Target, an ABM domain-containing protein from Actinomycetota (possibly a single domain of it): MLAIARFNVALGNAAHFEAELSVALEALSQCAGFVKGEIGQNLDESSLWTLVTHWENVGSYRRALSNNNVKMNAIPLLAQAIDEPGAYEKPYSE

Starting binder, a nanobody (VHH): EVQLVESGGGLVQPGGSLRLSCAASGFAFRFLDMGWFRQAPGQEREFVALIKRRDGSTDYEDSAKGRFTISRDNAKNTVYLQMNSLKPEDTGVYFCAASFYLTRSASPTTQWGQGTQVTVSS

Predicted structure:
Amino acid sequence: MLAIARFNVALGNAAHFEAELSVALEALSQCAGFVKGEIGQNLDESSLWTLVTHWENVGSYRRALSNNNVKMNAIPLLAQAIDEPGAYEKPYSE
Amino acid sequence: EVQLVESGGGLVQPGGSLRLSCAASGFAFRFLDMGWFRQAPGQEREFVALIKRRDGSTDYEDSAKGRFTISRDNAKNTVYLQMNSLKPEDTGVYFCAASFYLTRSASPTTQWGQGTQVTVSS
């Protein structure tokens, strides 16, 4: 299971936002079922940032969003993401 | 952990009114889209109303427009559904729903309450 959050970040806030992203990723990484996570800044639009996290299943992702540490240290940032669907599962492969 | 507890259901005659409440425990409430779905016996859970976290914009299923009003109070971590001009077709179990991205369709990421019964009959 894959969760993608994209953010429009004001030019003057990039350093602060990167620090907030790192705190958010650390909180998510401590949850059961977390696999890995990555932070990216878009190469063509420097105001566009992403947080990509991988989870064992949708249940582990949903439970992580209810974790107290995640609520305090990740959710306020994730709520600033572009309003778009961000939860994905791997399709069946043949 | 987020818990959603619905209340305010009951038995009412056609044309009557009910106000449903859904209390959310947890700091994350103001960061979630909230909504109401209903399920009649032998039927699938159907969308009723939602309210977006970002701008408070609302969406309603067609038969609810003009009769139902969804609202939220972030200070009380509560979402409400005011139901007026109730019809027998509104009968069902009403579930509170919460998600970062709530649409008219439920998804595996949606968190649900236990439901509250609404019965509209003569």

The site had a helical part and a loop part. The target's helices supplied nonpolar surface at V58, Y61, L65, I75, P76, L78 and A79, alongside polar R62, S66, K71 and Q80. The loop running from A81 to A87 carried the acidic pair D83 and E84, followed by P85. Residues are numbered sequentially along each chain, without an antibody numbering scheme. Every structure here, and every gain, loss or tie, was computed rather than measured. Each design was compared with the baseline, the best design up to that point, which at first was the starting nanobody.

Design 1 was K52S/Y101R. The binder's K52, in CDR2, had formed a salt bridge with target D83, and its Y101, in CDR3, had rested against target D83, E84 and P85. The pair ranked worse and was set aside. The model could not place this binder with confidence, so no new contacts could be read. An arginine near the acidic loop apparently did not make up for removing both the lysine and the ring, though the cost could not be assigned to either edit.

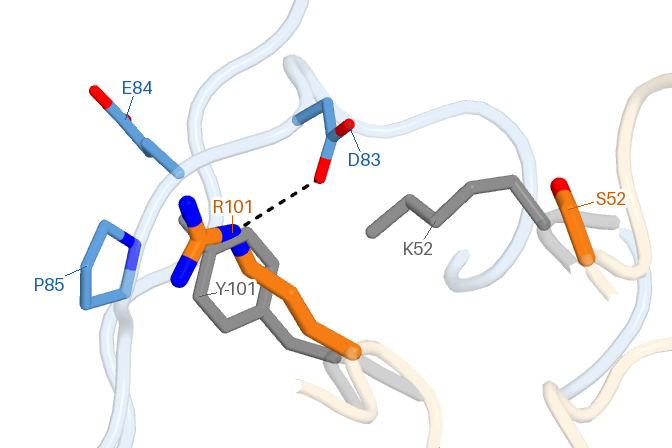
K52S/Y101R near target D83, E84 and P85, with old side chains in gray, new ones in orange and target residues in blue. Dashes in these pictures mark polar contacts in a single prediction; the discussion ignores those that don't recur across predictions.

Design 2 made the CDR3 edit P108D. The proline had touched target V58, and its backbone had hydrogen-bonded to target R62. The calculation disfavored the edit, and no reliable pose emerged. Aspartate might have paired with R62, but losing the proline's nonpolar ring and its restraint on the loop probably mattered more.

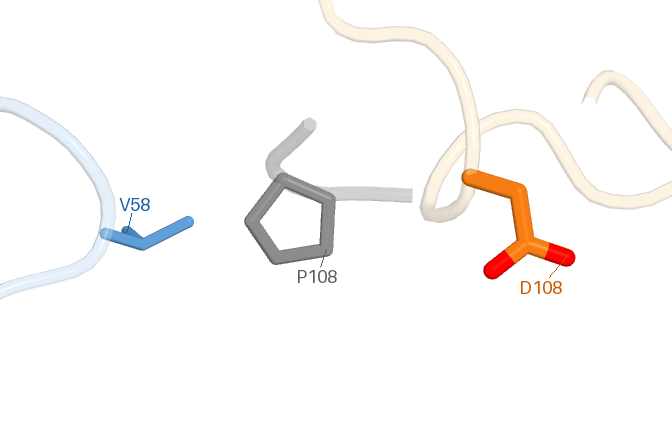
P108D beside target V58, with the variant laid onto the earlier design's pose.

In design 3, F100Y added a hydroxyl to a CDR3 ring that had sat against target L65 and I75. By the model, this design was less likely to bind. Its placement was uncertain, but a plausible reason was the cost of burying a polar group among aliphatic side chains that offer it no hydrogen bond.

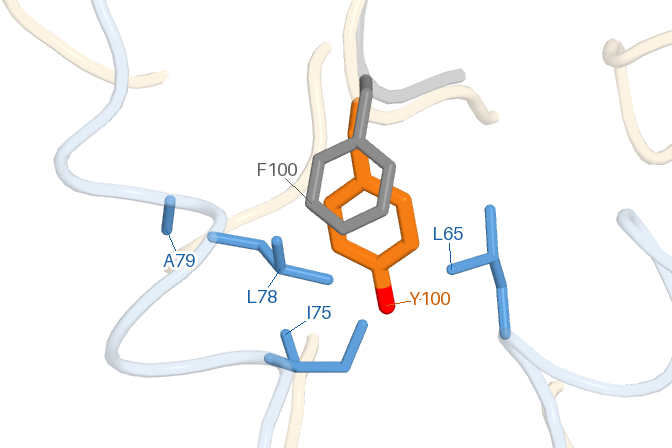
F100Y among target L65, I75, L78 and A79.

Design 4, T109A, trimmed a CDR3 threonine that had leaned on target Y61. The edit was predicted to diminish binding. No dependable complex was obtained, and alanine may simply have been too short to cover the tyrosine.

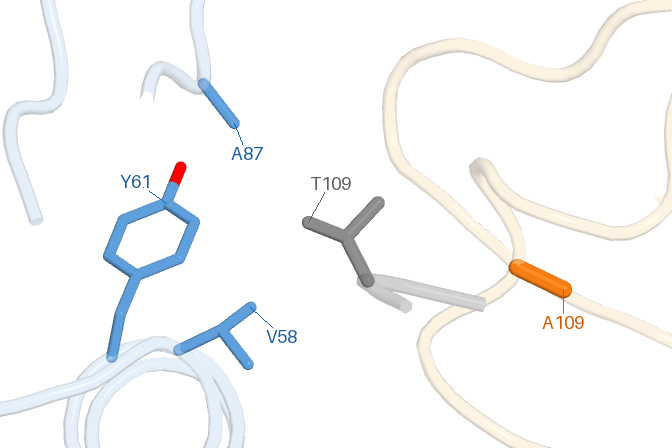
T109A with target V58, Y61 and A87, the variant overlaid on the earlier design's pose.

Design 5, K52S/Y101E, again replaced the lysine paired with target D83 and the tyrosine lying along target D83, E84 and P85. It ranked worse, leaving the starting nanobody as the baseline. The pose was unresolved. Removing a positive charge and adding a negative one beside an acidic loop would be expected to cause repulsion, although the two edits were not tested separately.

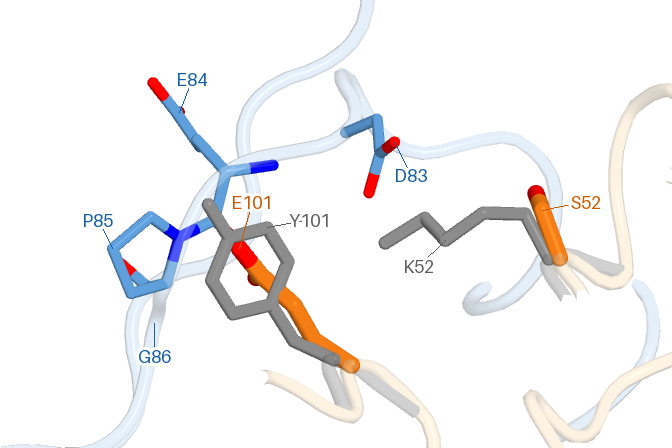
K52S/Y101E near target D83, E84, P85 and G86, with the variant placed on the earlier design's pose.

Design 6 carried F31V in CDR1, where the phenylalanine had covered target I75, P76 and A79. It ranked about the same and was not kept. The binder shifted, and the valine met target I75, L78 and A79. Binder G26 gained a backbone hydrogen bond to target S66, binder A28 reached I75, and binder R53 traded its hydrogen bond to the A79 backbone for a salt bridge with D83. Meanwhile, binder F100 lost contact with I75, and P108 with V58. These gains and losses may have roughly cancelled.

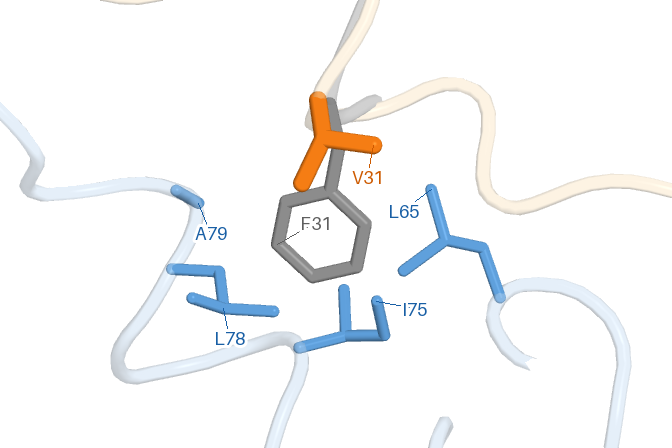
F31V with target L65, I75, L78 and A79, the old binder laid onto the new pose.

Design 7 was F31Y/T109M, changing the ring on target I75, P76 and A79 and the threonine on target Y61. The calculation favored it, and it became the baseline. Y31 touched I75 and A79, while M109 spread across target V58, Y61, R62 and A87. Binder R54 also came against target D83. Methionine's longer reach was one possible explanation, but this comparison could not credit either edit alone.

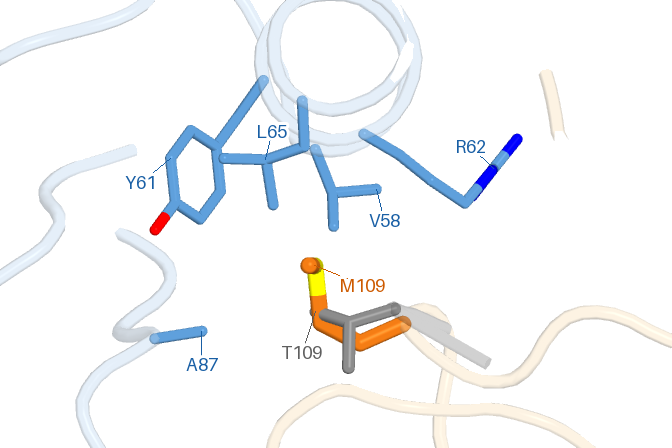
T109M among target V58, Y61, R62, L65 and A87.

Design 8 introduced Y31W/Q111D. In the baseline, Y31 had contacted target I75 and A79, and Q111, in CDR3, had lain against target R62. Together the edits were predicted to diminish binding, and both were dropped. W31 nevertheless touched I75, P76 and A79, and D111 formed a salt bridge with R62. The contacts did not explain the result; the bulk of the indole or the cost of stripping water from aspartate could have contributed.

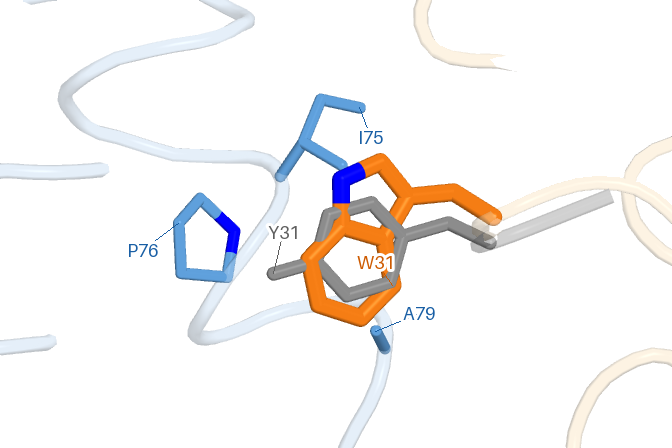
Y31W against target I75, P76 and A79.

Design 9, Y31K, put lysine in place of the tyrosine on target I75 and A79. It ranked far worse, and the model settled on no trustworthy pose. A flexible, charged side chain probably suited this nonpolar patch poorly, and nearby target K71 may have added repulsion.

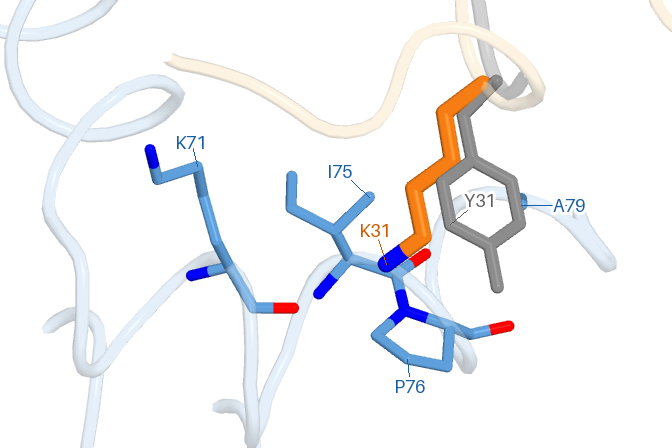
Y31K near target K71, I75, P76 and A79, with the variant superimposed on the earlier design's pose.

Design 10 made the edit L32F at a CDR1 leucine that had no consistent contact with the target. This was predicted to boost binding greatly, and the baseline became F31Y/L32F/T109M. F32 reached target L65, and binder F100 picked up target L78, while binder R54 lost its contact with D83. The larger, rigid ring likely filled space that leucine had left open, extending the nonpolar core of the interface.

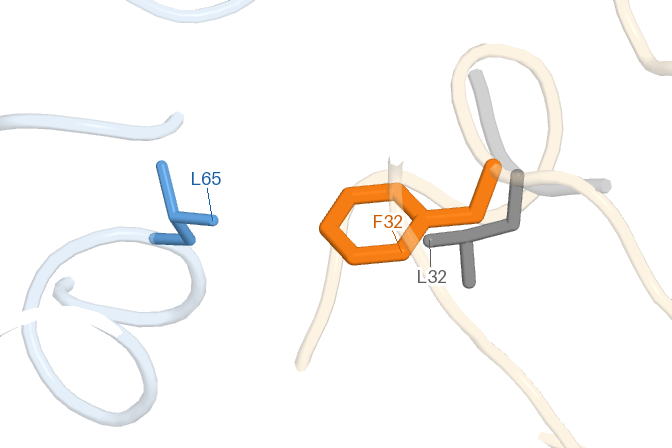
L32F beside target L65.

Design 11 was Y31M. In the new baseline, the tyrosine had covered target I75, P76 and A79. The calculation strongly disfavored the replacement. Methionine kept I75 and A79 but missed P76, suggesting that a flat ring fitted this surface better than a flexible chain. P76 alone was unlikely to be the whole reason, since valine had also missed it without penalty, albeit in an earlier background and a shifted pose.

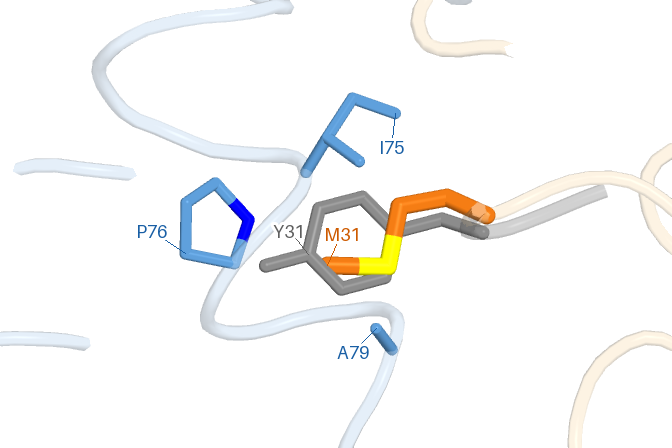
Y31M with target I75, P76 and A79.

In design 12, Q111Y replaced the glutamine resting on target R62. The model judged this variant less likely to bind, so glutamine stayed. The tyrosine still lay against R62 and added a hydrogen bond to its backbone, which left the decline without an evident cause in the contacts.

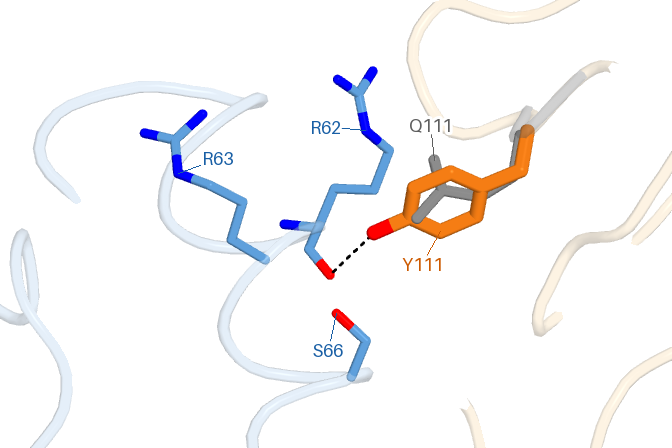
Q111Y near target R62, R63 and S66.

Design 13, Y101N/M109A, shrank two CDR3 side chains. Y101 had lined target D83, E84 and P85, and M109 had spanned target V58, Y61, R62 and A87. The design ranked far worse and could not be positioned reliably. Stripping packing surface from two parts of the site at once was the likely cause, with the share of each edit unknown.

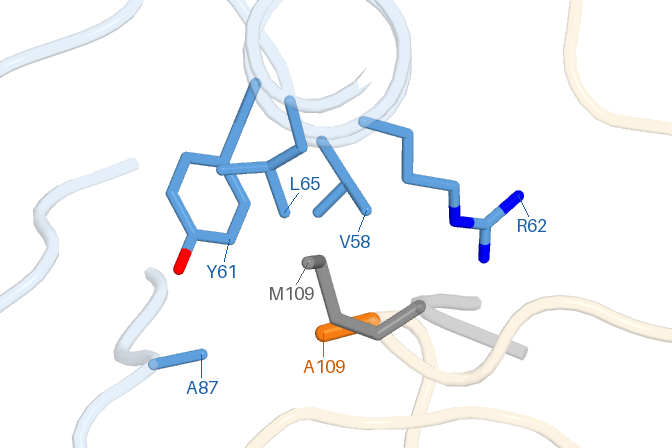
M109A among target V58, Y61, R62, L65 and A87.

Design 14 carried Q111W, at the glutamine whose only partner had been target R62. It was more likely to bind, by the model, and the edit joined the baseline. Tryptophan lay across target R62, L65 and S66, and binder F32 gained a contact with target I75. The fused rings probably helped by bridging from the arginine to the nonpolar L65, which neither tyrosine nor aspartate had reached from this position.

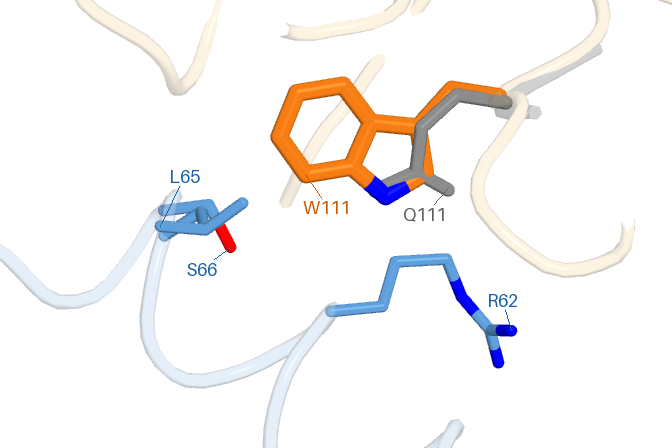
Q111W against target R62, L65 and S66.

Design 15, Y101F, removed the hydroxyl from the ring on target D83, E84 and P85. Predicted binding was essentially unchanged, and the baseline kept its tyrosine. Phenylalanine touched the same residues, implying that the ring did the work and the hydroxyl added little.

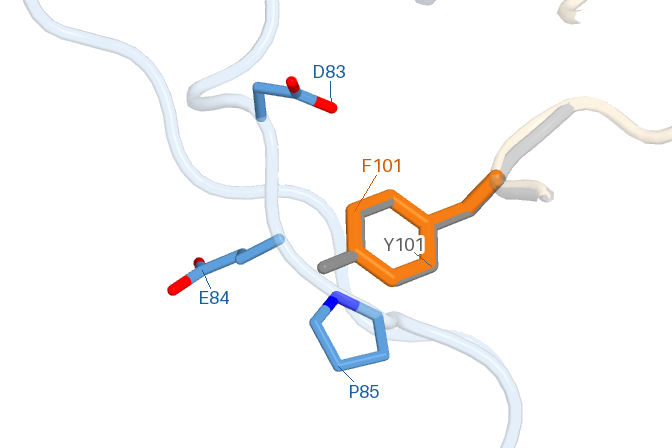
Y101F alongside target D83, E84 and P85.

Design 16, M109T, restored the starting residue where methionine had contacted target V58, Y61, R62 and A87. The calculation had no clear preference, and M109 was retained. Threonine touched only Y61, while binder P108 gained V58 and binder F100 lost target I75. Methionine's wider reach thus seemed dispensable in this background, perhaps because the proline took over at V58. This also cautioned against attributing the gain in design 7 to T109M alone.

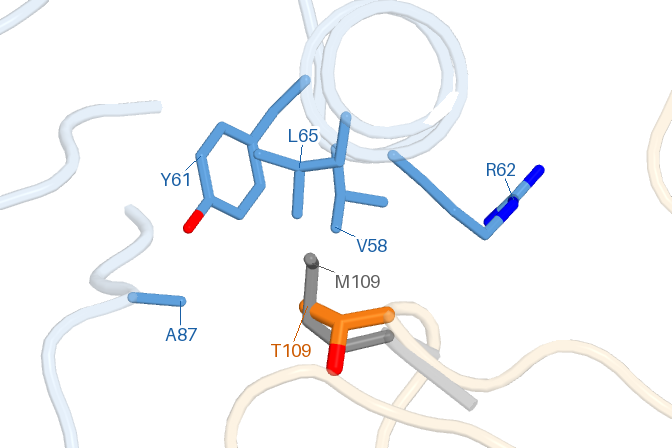
M109T with target V58, Y61, R62, L65 and A87.

Design 17 was Y101S, at the tyrosine lying along target D83, E84 and P85. It ranked worse and was not adopted. Serine only grazed those residues. Taken with the neutral Y101F, this suggested that the loop, despite its charges, was better served by a broad ring than by a small polar group.

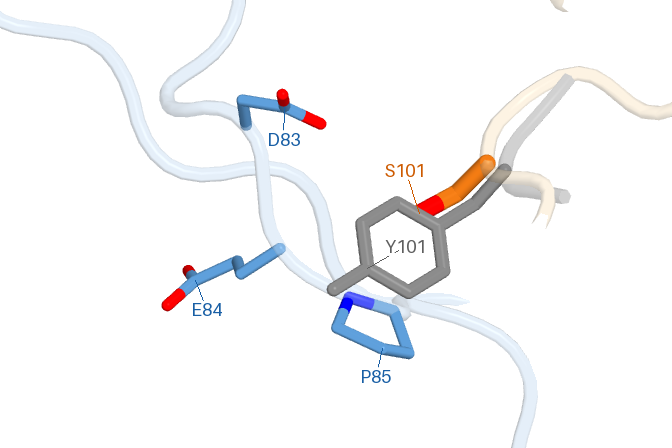
Y101S near target D83, E84 and P85.

The best design overall was design 14, F31Y/L32F/T109M/Q111W relative to the start. It ranked far better than the starting nanobody, and its interface was predicted with confidence.

Final sequence: EVQLVESGGGLVQPGGSLRLSCAASGFAFRYFDMGWFRQAPGQEREFVALIKRRDGSTDYEDSAKGRFTISRDNAKNTVYLQMNSLKPEDTGVYFCAASFYLTRSASPMTWWGQGTQVTVSS

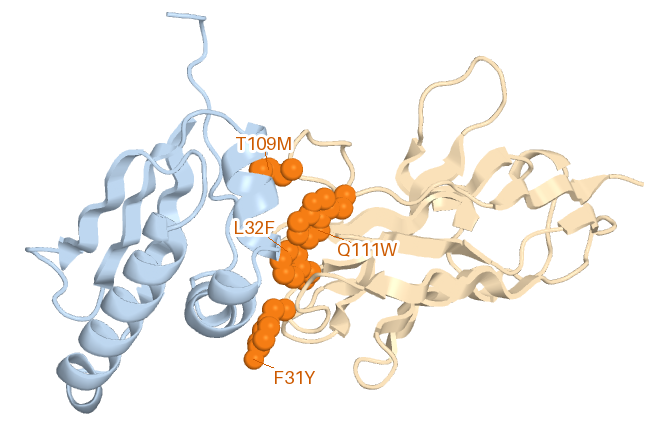
The whole final complex, with the target in pale blue, the binder in pale orange and the side chains that differ from the start as orange spheres.

The predictions favored a binder that covered the target's nonpolar helical surface with aromatic rings. In the final model, binder Y31 lay on target I75, P76 and A79, F32 on L65 and I75, F100 on I75, L78 and A79, and W111 on R62, L65 and S66. The gains traceable to single edits came from phenylalanine at 32 and tryptophan at 111, both of which reached target L65. Against the target's D83 to P85 loop, binder position 101 was best filled by a ring, either tyrosine or phenylalanine. Position 109, over target Y61, accepted methionine or threonine.

Polar contacts surrounded this packing. Binder K52 paired with target D83, R54 hydrogen-bonded to the backbone of target A79 and A81, and the P108 backbone bonded to target R62. Keeping K52 looked prudent, though it was never edited alone.

The calculation disfavored long, flexible lysine or methionine at binder position 31, an added hydroxyl at 100, serine at 101, aspartate at 108, alanine at 109 and tyrosine at 111. Every design that introduced a charged residue ranked worse, even one that formed a new salt bridge, although several carried a second edit. On this target, well-fitted nonpolar surface was predicted to do more for binding than added charges or hydrogen bonds.